# Side-chain swaps in a minibinder against ribosomal protein bS6

The binder covers the edge of a β-sheet, a neighbouring helix and several loops on bS6, a protein of the bacterial small ribosomal subunit.

Target sequence: MAKYELMLIVDTSITEEQRSTSIADLKALLEKNEAKITKEDVWGDKKMAYKIGKSDRGFYILFDLEMNGKSIKEMSKVINLDKNIVRYMFTRVDA

The starting design is an 83-residue minibinder whose first strand pairs with that sheet edge.

Starting sequence: GEIRMYMIDSESGFLFIIEDDKLSIYRYDVEKDEKIEIFSKKLSKKSAKKLEKLLKKNPETTMDGFMQLLYENREILGIDVDQ

Co-folded model of the target and the binder:
Amino acid sequence: MAKYELMLIVDTSITEEQRSTSIADLKALLEKNEAKITKEDVWGDKKMAYKIGKSDRGFYILFDLEMNGKSIKEMSKVINLDKNIVRYMFTRVDA
Amino acid sequence: GEIRMYMIDSESGFLFIIEDDKLSIYRYDVEKDEKIEIFSKKLSKKSAKKLEKLLKKNPETTMDGFMQLLYENREILGIDVDQ
């Protein structure tokens, strides 16, 4: 098990309900892959330095995780199916 | 087998991976679940950590911005980005 951060950027043009569903599905995926969420830091709606797609805004959430890094590639296949997730970044922080 | 960074931008279709001190950049087609390697380079551990910190410091930039950061820092990172 290693320590990771996951920065998630969600589309701001969707409803709060749609956003909550995408986030809940992501959390369920993390649990299914034995990725433990140790902290959730909601940064909220922010203006981006550049446009991603058609918007210059994103909804930002930072997760602190304890997980096996080998799970990232399999989880990414599922995360990539959610069109409301514009960008995400896993970064290892304990090495 | 240590992934230090895994980042994807679904709009532009770019995927950046730092794994085992190797930077890999792919163009990723989400619908077909296909990826095409654009570039890869083994980095020293020092260079891999510098690149990771650079990208973390600029989480809001575009894919074009990330490519520009790689280019601007190519000598320090020991990479030759000929694009």

All structures here are computed, and every outcome is a prediction drawn from a modelled interface, not a measurement. Each variant is compared with the parent sequence, meaning the best design so far. Swapped residues always belong to the binder.

## Phenylalanine in place of Ile8

Problem: What does phenylalanine in place of Ile8 do in the first strand?

Solution: Computed binding goes up sharply. Like isoleucine, phenylalanine rests against target Tyr88 and shares a backbone hydrogen bond with it, but it also reaches target Asn80. Binder Met5 gains contact with target Thr91. The larger ring probably fills the space between the target's strand and helix better. This variant becomes the parent sequence.

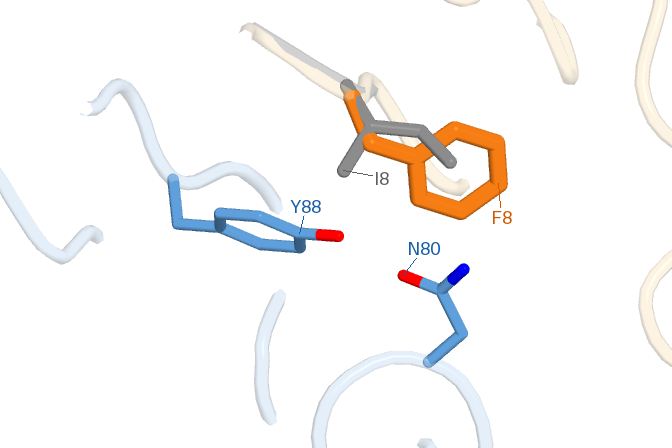
Phenylalanine (new, orange) in place of Ile8 (old, gray), with target Asn80 and Tyr88 (blue). The close-ups each come from a single predicted structure, whose polar contacts are dashed; some don't hold up in repeat predictions, and the text doesn't count them.

## Valine in place of Glu60

Problem: How does a variant with valine in place of Glu60, a loop residue, fare?

Solution: Computed binding holds about level, so the swap is not kept. Glutamate lies against target Tyr60, whereas valine's backbone hydrogen-bonds to target Arg87. Binder Pro59 and Thr61 lose their own bonds to that arginine, so the loop may simply trade one set of contacts for another.

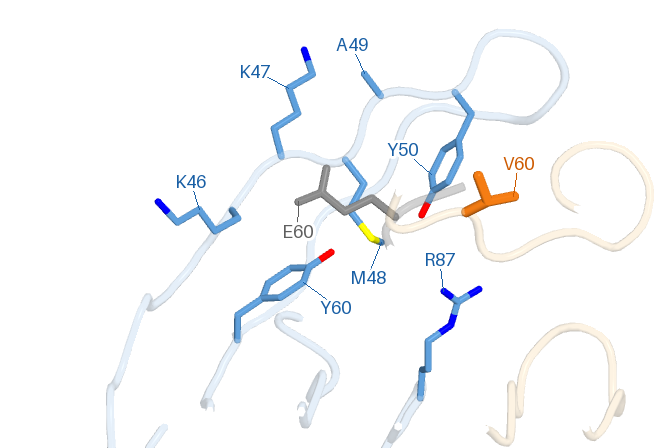
Valine in place of Glu60, with target Met48, Tyr50, Tyr60 and Arg87.

## Leucine in place of Glu11

Problem: What follows from leucine in place of Glu11, in the loop after the first strand?

Solution: Computed binding goes down steeply, and the parent sequence stands. Both side chains touch target Ile52, so the local contacts do not explain the drop. Farther away, binder Ile3 loses its hold on target Tyr4, Ile72 and Lys73, which suggests that the strand's other end sits less well.

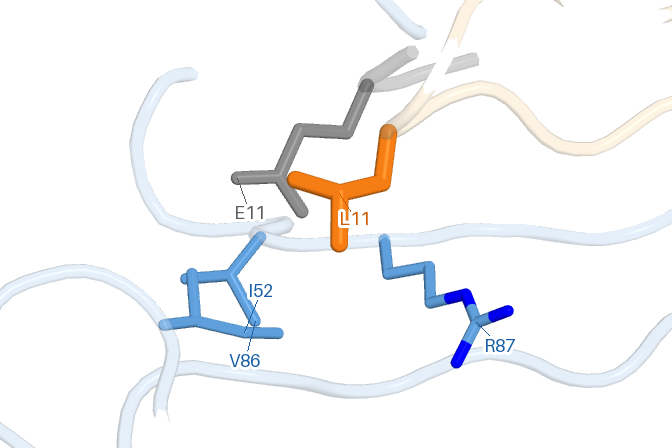
Leucine in place of Glu11 near target Ile52, Val86 and Arg87, with the old binder laid onto the new pose.

## Phenylalanine in place of Glu31

Problem: Does phenylalanine in place of Glu31, in another loop, change the prediction?

Solution: Computed binding barely moves, and Glu31 stays. Neither residue makes lasting contact with the target, so the ring presumably has nothing to settle against.

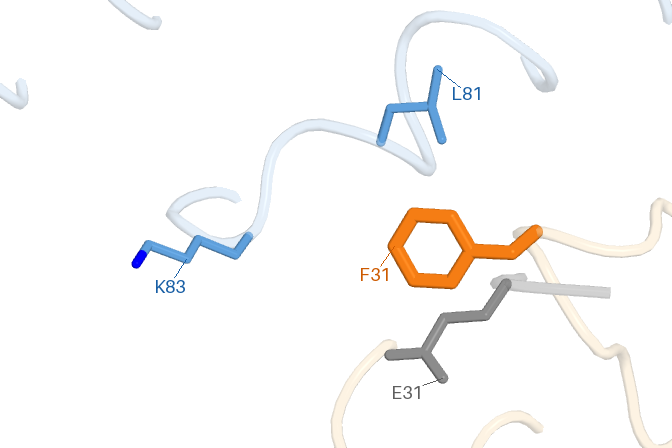
Phenylalanine in place of Glu31, with target Leu81 and Lys83.

## Leucine in place of Lys56

Problem: In the first helix, what is the effect of leucine in place of Lys56?

Solution: There is little change in computed binding, and lysine is retained. Lysine forms a salt bridge with target Glu5 and touches target Thr91. Leucine instead meets target Met89, while binder Met5 loses contact with target Thr91. The new hydrophobic contact may roughly offset these losses.

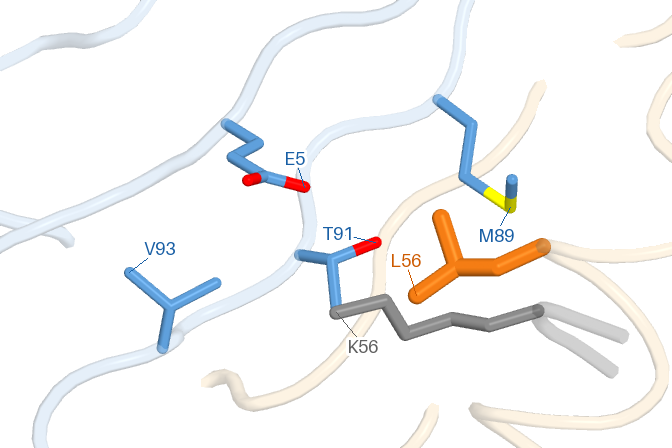
Leucine in place of Lys56, with target Glu5, Met89 and Thr91.

## Serine in place of Glu2

Problem: What happens with serine in place of Glu2, in the N-terminal loop?

Solution: Computed binding goes up, and Ser2 joins the parent sequence. Glutamate lies against target Arg92 and forms a salt bridge with it; serine makes a hydrogen bond to the same residue. An exposed salt bridge often contributes little, and a short polar side chain may cost less to hold still.

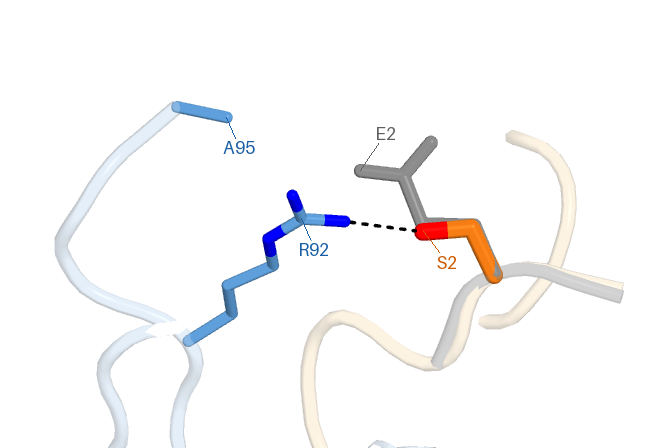
Serine in place of Glu2, with target Arg92 and Ala95.

## Aspartate in place of Pro59

Problem: How does the design respond to aspartate in place of Pro59, in the loop after the first helix?

Solution: Computed binding falls a long way, so proline remains. It nestles against target Met7, and its backbone hydrogen-bonds to target Arg87. The variant cannot be placed reliably on the target, leaving its contacts unknown. Aspartate plausibly loosens the loop while putting a charge beside a nonpolar patch.

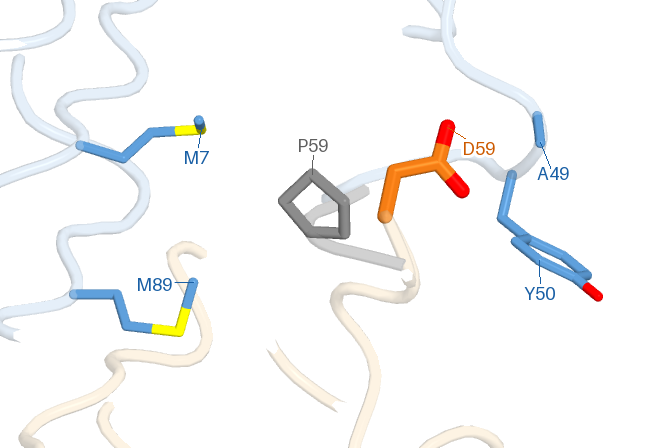
Aspartate in place of Pro59, laid onto the earlier pose, with target Met7, Tyr50 and Met89.

## Methionine in place of Leu55

Problem: What comes of methionine in place of Leu55, in the first helix?

Solution: Computed binding goes far down, and the swap is dropped. Leucine only grazes target Met89, and methionine has no stable target contact, so contacts hardly account for the result. Leucine may instead support the binder's own fold.

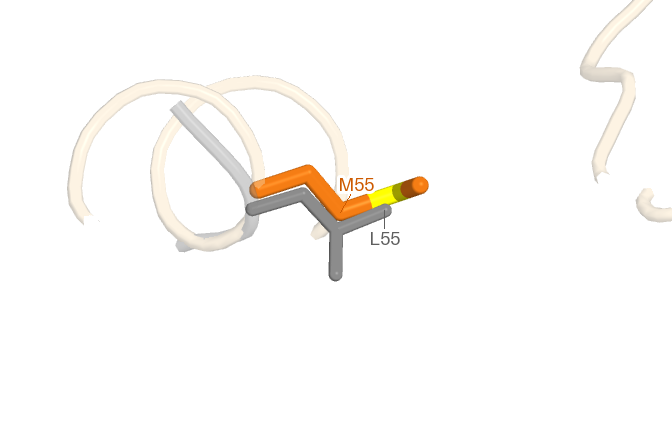
Methionine in place of Leu55, with the old binder laid onto the new pose and no target residue near enough to draw.

## Leucine in place of Glu60

Problem: Where does leucine in place of Glu60, in the loop beyond that helix, leave the design?

Solution: Computed binding goes down, and glutamate stays. In the current parent sequence, it touches target Met48, Ala49 and Tyr60. Leucine keeps the tyrosine contact and makes a backbone hydrogen bond with target Ala49, but packs less widely. Since valine was tolerated here, loss of charge alone is an unlikely explanation.

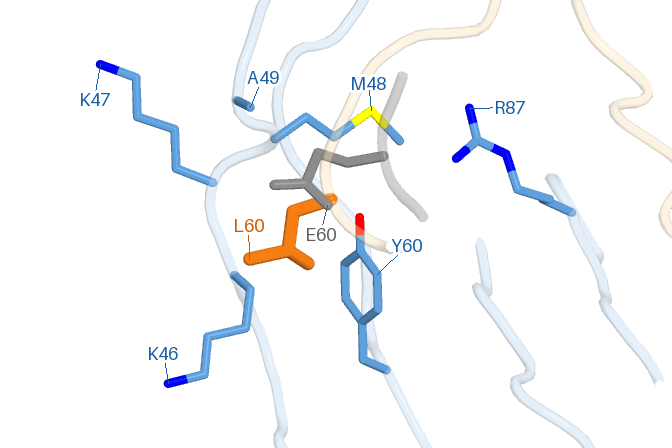
Leucine in place of Glu60, with target Met48, Ala49 and Tyr60.

## Valine in place of Arg4

Problem: What does valine in place of Arg4 do at the start of the first strand?

Solution: It sends computed binding down and is not carried forward. Backbone pairing with target Arg92 survives, but arginine's hydrogen bond to the backbone of target Ala95 disappears. Although binder Val30 gains contact with target Leu81, a long polar side chain may suit position 4 better than a short hydrophobic one.

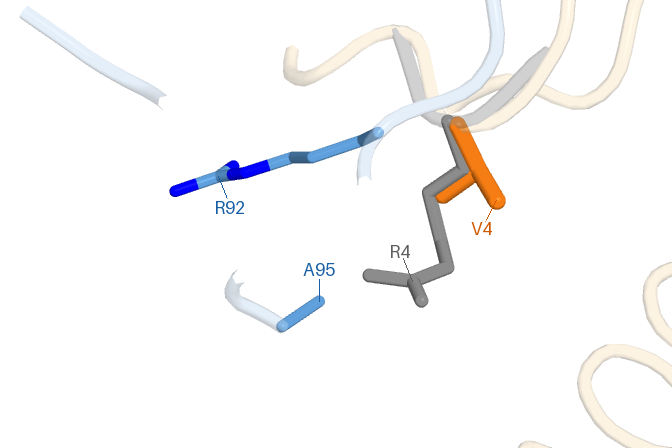
Valine in place of Arg4, with target Arg92 and Ala95.

## Swaps at Tyr6, Asp33 and Glu52

Problem: What results from combining glutamate in place of Tyr6 (first strand), asparagine in place of Asp33 (fourth strand) and leucine in place of Glu52 (first helix)?

Solution: Computed binding drops heavily, and none is kept. In the parent sequence, Tyr6 lies against target Ile72, Ser76 and Tyr88, Asp33 has no regular target partner, and Glu52 just brushes target Arg92. The variant yields no trustworthy pose. Charge at the tyrosine's site is a reasonable suspect, but the three effects cannot be separated.

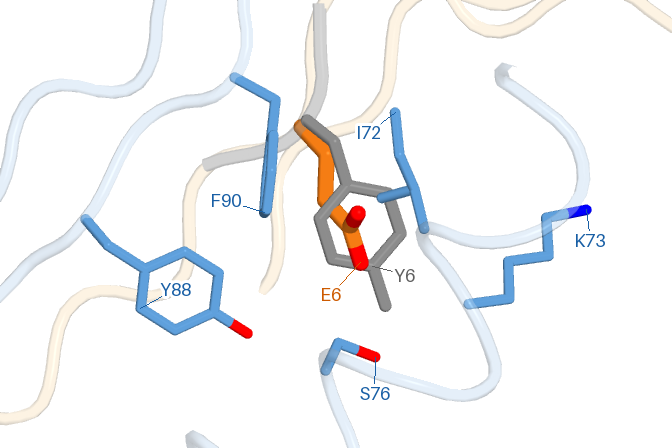
Glutamate in place of Tyr6, laid onto the earlier pose, with target Ile72, Ser76, Tyr88 and Phe90.

## Isoleucine in place of Tyr6

Problem: How does isoleucine in place of Tyr6 fare as a single swap?

Solution: Computed binding goes down by a wide margin, so tyrosine stays. Isoleucine preserves contact with target Ile72 and backbone pairing with target Phe90, but loses target Tyr88 and Ser76, including the hydrogen bond to the serine. Binder Glu19 also loses its salt bridge with target Lys73. The site appears to need tyrosine's reach and perhaps its hydroxyl.

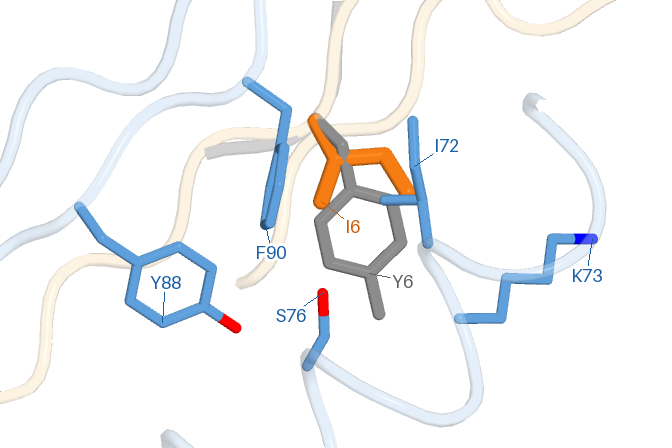
Isoleucine in place of Tyr6, with target Ile72, Lys73, Ser76 and Tyr88.

## Asparagine in place of Val30

Problem: What is predicted for asparagine in place of Val30, in the loop after the third strand?

Solution: Computed binding declines, and the parent sequence is unchanged. Both residues touch target Asn80, and asparagine adds a hydrogen bond to its backbone. That bond may not repay the cost of stripping water from the new amide.

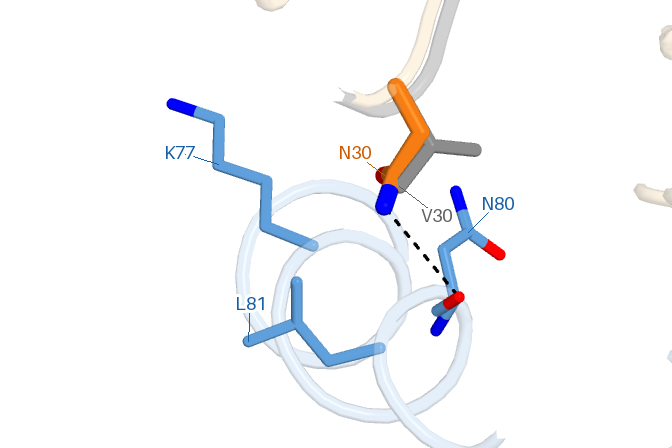
Asparagine in place of Val30, with target Lys77, Asn80 and Leu81.

## Alanine in place of Phe8

Problem: Back in the first strand, what does alanine in place of Phe8 do?

Solution: Computed binding goes down sharply, and Phe8 is retained. Alanine still touches and pairs with target Tyr88 but cannot reach target Asn80. With the backbone bond intact, the loss probably reflects the space left by the ring.

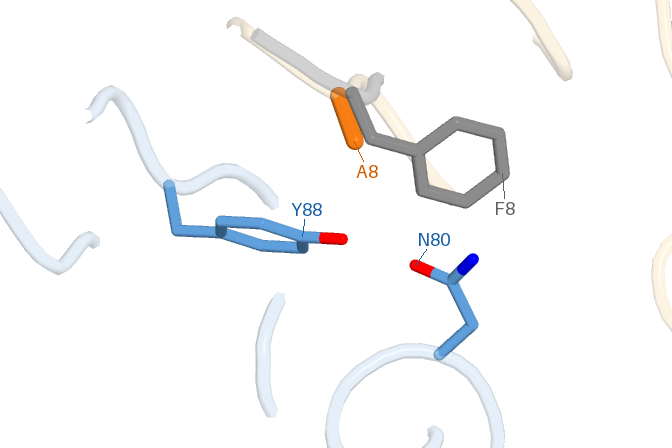
Alanine in place of Phe8, with target Asn80 and Tyr88.

## Glutamine in place of Met7

Problem: What happens with glutamine in place of Met7, in the same binder strand?

Solution: A large fall in computed binding rules out the swap. Methionine lies against target Arg87 and Met89, whereas glutamine touches and hydrogen-bonds to target Thr91. Binder Ser2, Tyr6 and Glu19 lose polar links to the target as well. Methionine's nonpolar packing seems to help seat the whole strand.

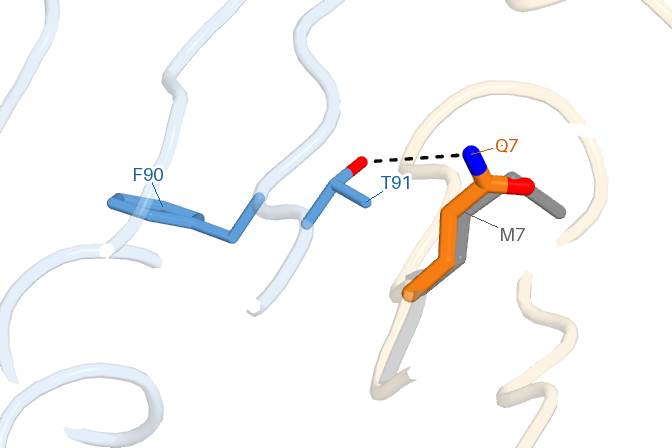
Glutamine in place of Met7 near target Phe90 and Thr91, with the old binder laid onto the new pose.

## Glutamate in place of Phe8

Problem: How does glutamate in place of Phe8 compare with the parent sequence?

Solution: Computed binding is far lower, so the ring stays. Glutamate hydrogen-bonds to target Asn80 and Tyr88, but the ring's packing and the backbone pairing here are lost. The binder shifts, parting its Val30 from target Asn80 and its Lys56 from target Thr91. Taken together, the swaps at position 8 suggest a need for nonpolar bulk.

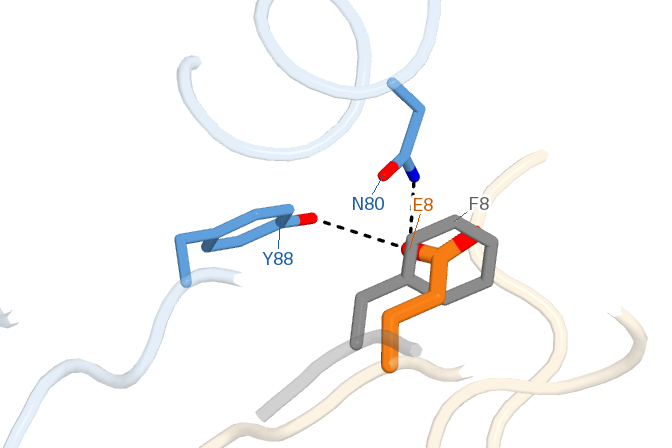
Glutamate in place of Phe8, with target Asn80 and Tyr88.

## Swaps at Arg4, Glu52 and Thr61

Problem: What results from combining glutamate in place of Arg4 (first strand), serine in place of Glu52 (first helix) and leucine in place of Thr61 (a loop)?

Solution: Computed binding goes up, and all three enter the parent sequence. Glu4 gives up the bond to target Ala95 but keeps backbone pairing with target Arg92 and now rests against it. Ser52 skims target Thr91 instead of Arg92, and Leu61 preserves the backbone bond to target Arg87. Binder Tyr28 and Val30 gain packing against target Asn80 and Leu81, respectively. A negative charge beside target Arg92 may help, though no single swap can be credited.

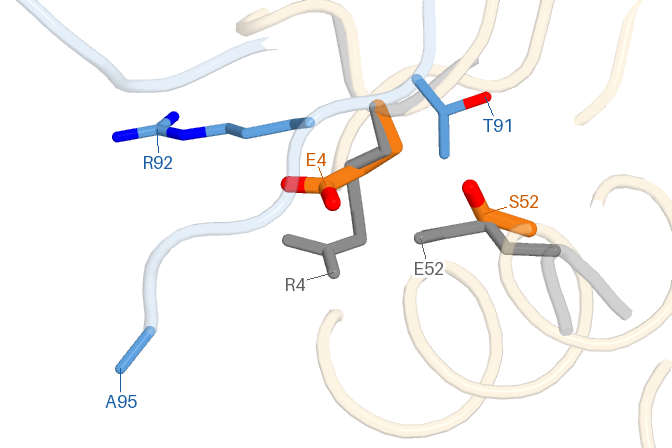
Glutamate in place of Arg4 and serine in place of Glu52, with target Thr91, Arg92 and Ala95.

## Swaps at Glu4, Ser10 and Glu60

Problem: What results from combining glutamine in place of Glu4 (first strand) with tyrosine in place of Ser10 and leucine in place of Glu60 (both in loops)?

Solution: Computed binding stays about the same, and none is adopted. Gln4 retains only backbone pairing with target Arg92. Tyr10 reaches target Lys83 but lacks serine's side-chain hydrogen bonds to the backbone of target Ile85 and Val86. Leu60 still touches target Tyr60, trading glutamate's other contacts for a backbone bond to target Tyr50. Gains and losses may cancel.

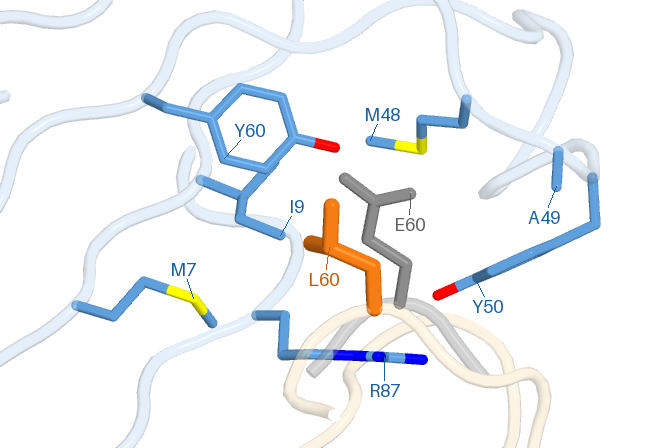
Leucine in place of Glu60, with target Met48, Ala49, Tyr50 and Tyr60.

## What bS6 wants from a binder

The best design overall carries Ser2, Glu4, Phe8, Ser52 and Leu61, and its computed binding is far above that of the start.

Final sequence: GSIEMYMFDSESGFLFIIEDDKLSIYRYDVEKDEKIEIFSKKLSKKSAKKLSKLLKKNPELTMDGFMQLLYENREILGIDVDQ

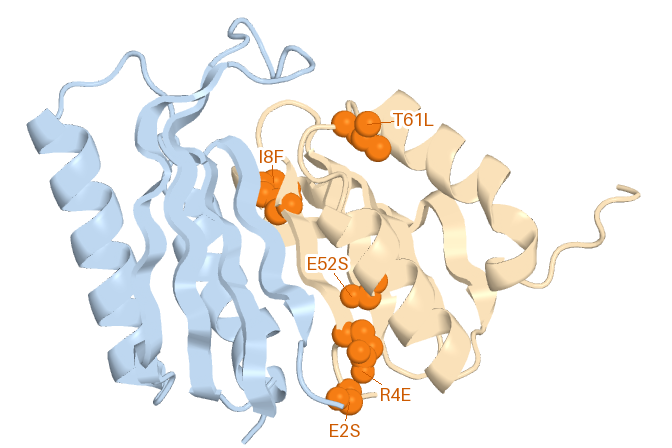
The final complex, with the target pale blue, the binder pale orange and side chains that differ from the start as orange spheres.

The predictions favor a binder strand that pairs with the target's backbone from Val86 to Arg92 and carries three large side chains. Tyrosine at position 6 meets target Ile72, Ser76 and Tyr88, methionine at 7 covers target Arg87 and Met89, and phenylalanine at 8 spans target Asn80 and Tyr88.

Around this core, they favor a small polar residue at binder position 2, valine at 30, and keeping Glu11, Leu55 and Pro59. Binder Glu4, Ser52 and Leu61 are supported only as a set. Positions 31 and 56 tolerate the swaps tried, while 60 accepts valine more readily than leucine.

The predictions argue against shrinking the aromatic side chains, putting charge at binder positions 8 or 59, and replacing the nonpolar residues at 7, 8 or 30 with polar ones, even when a new hydrogen bond forms.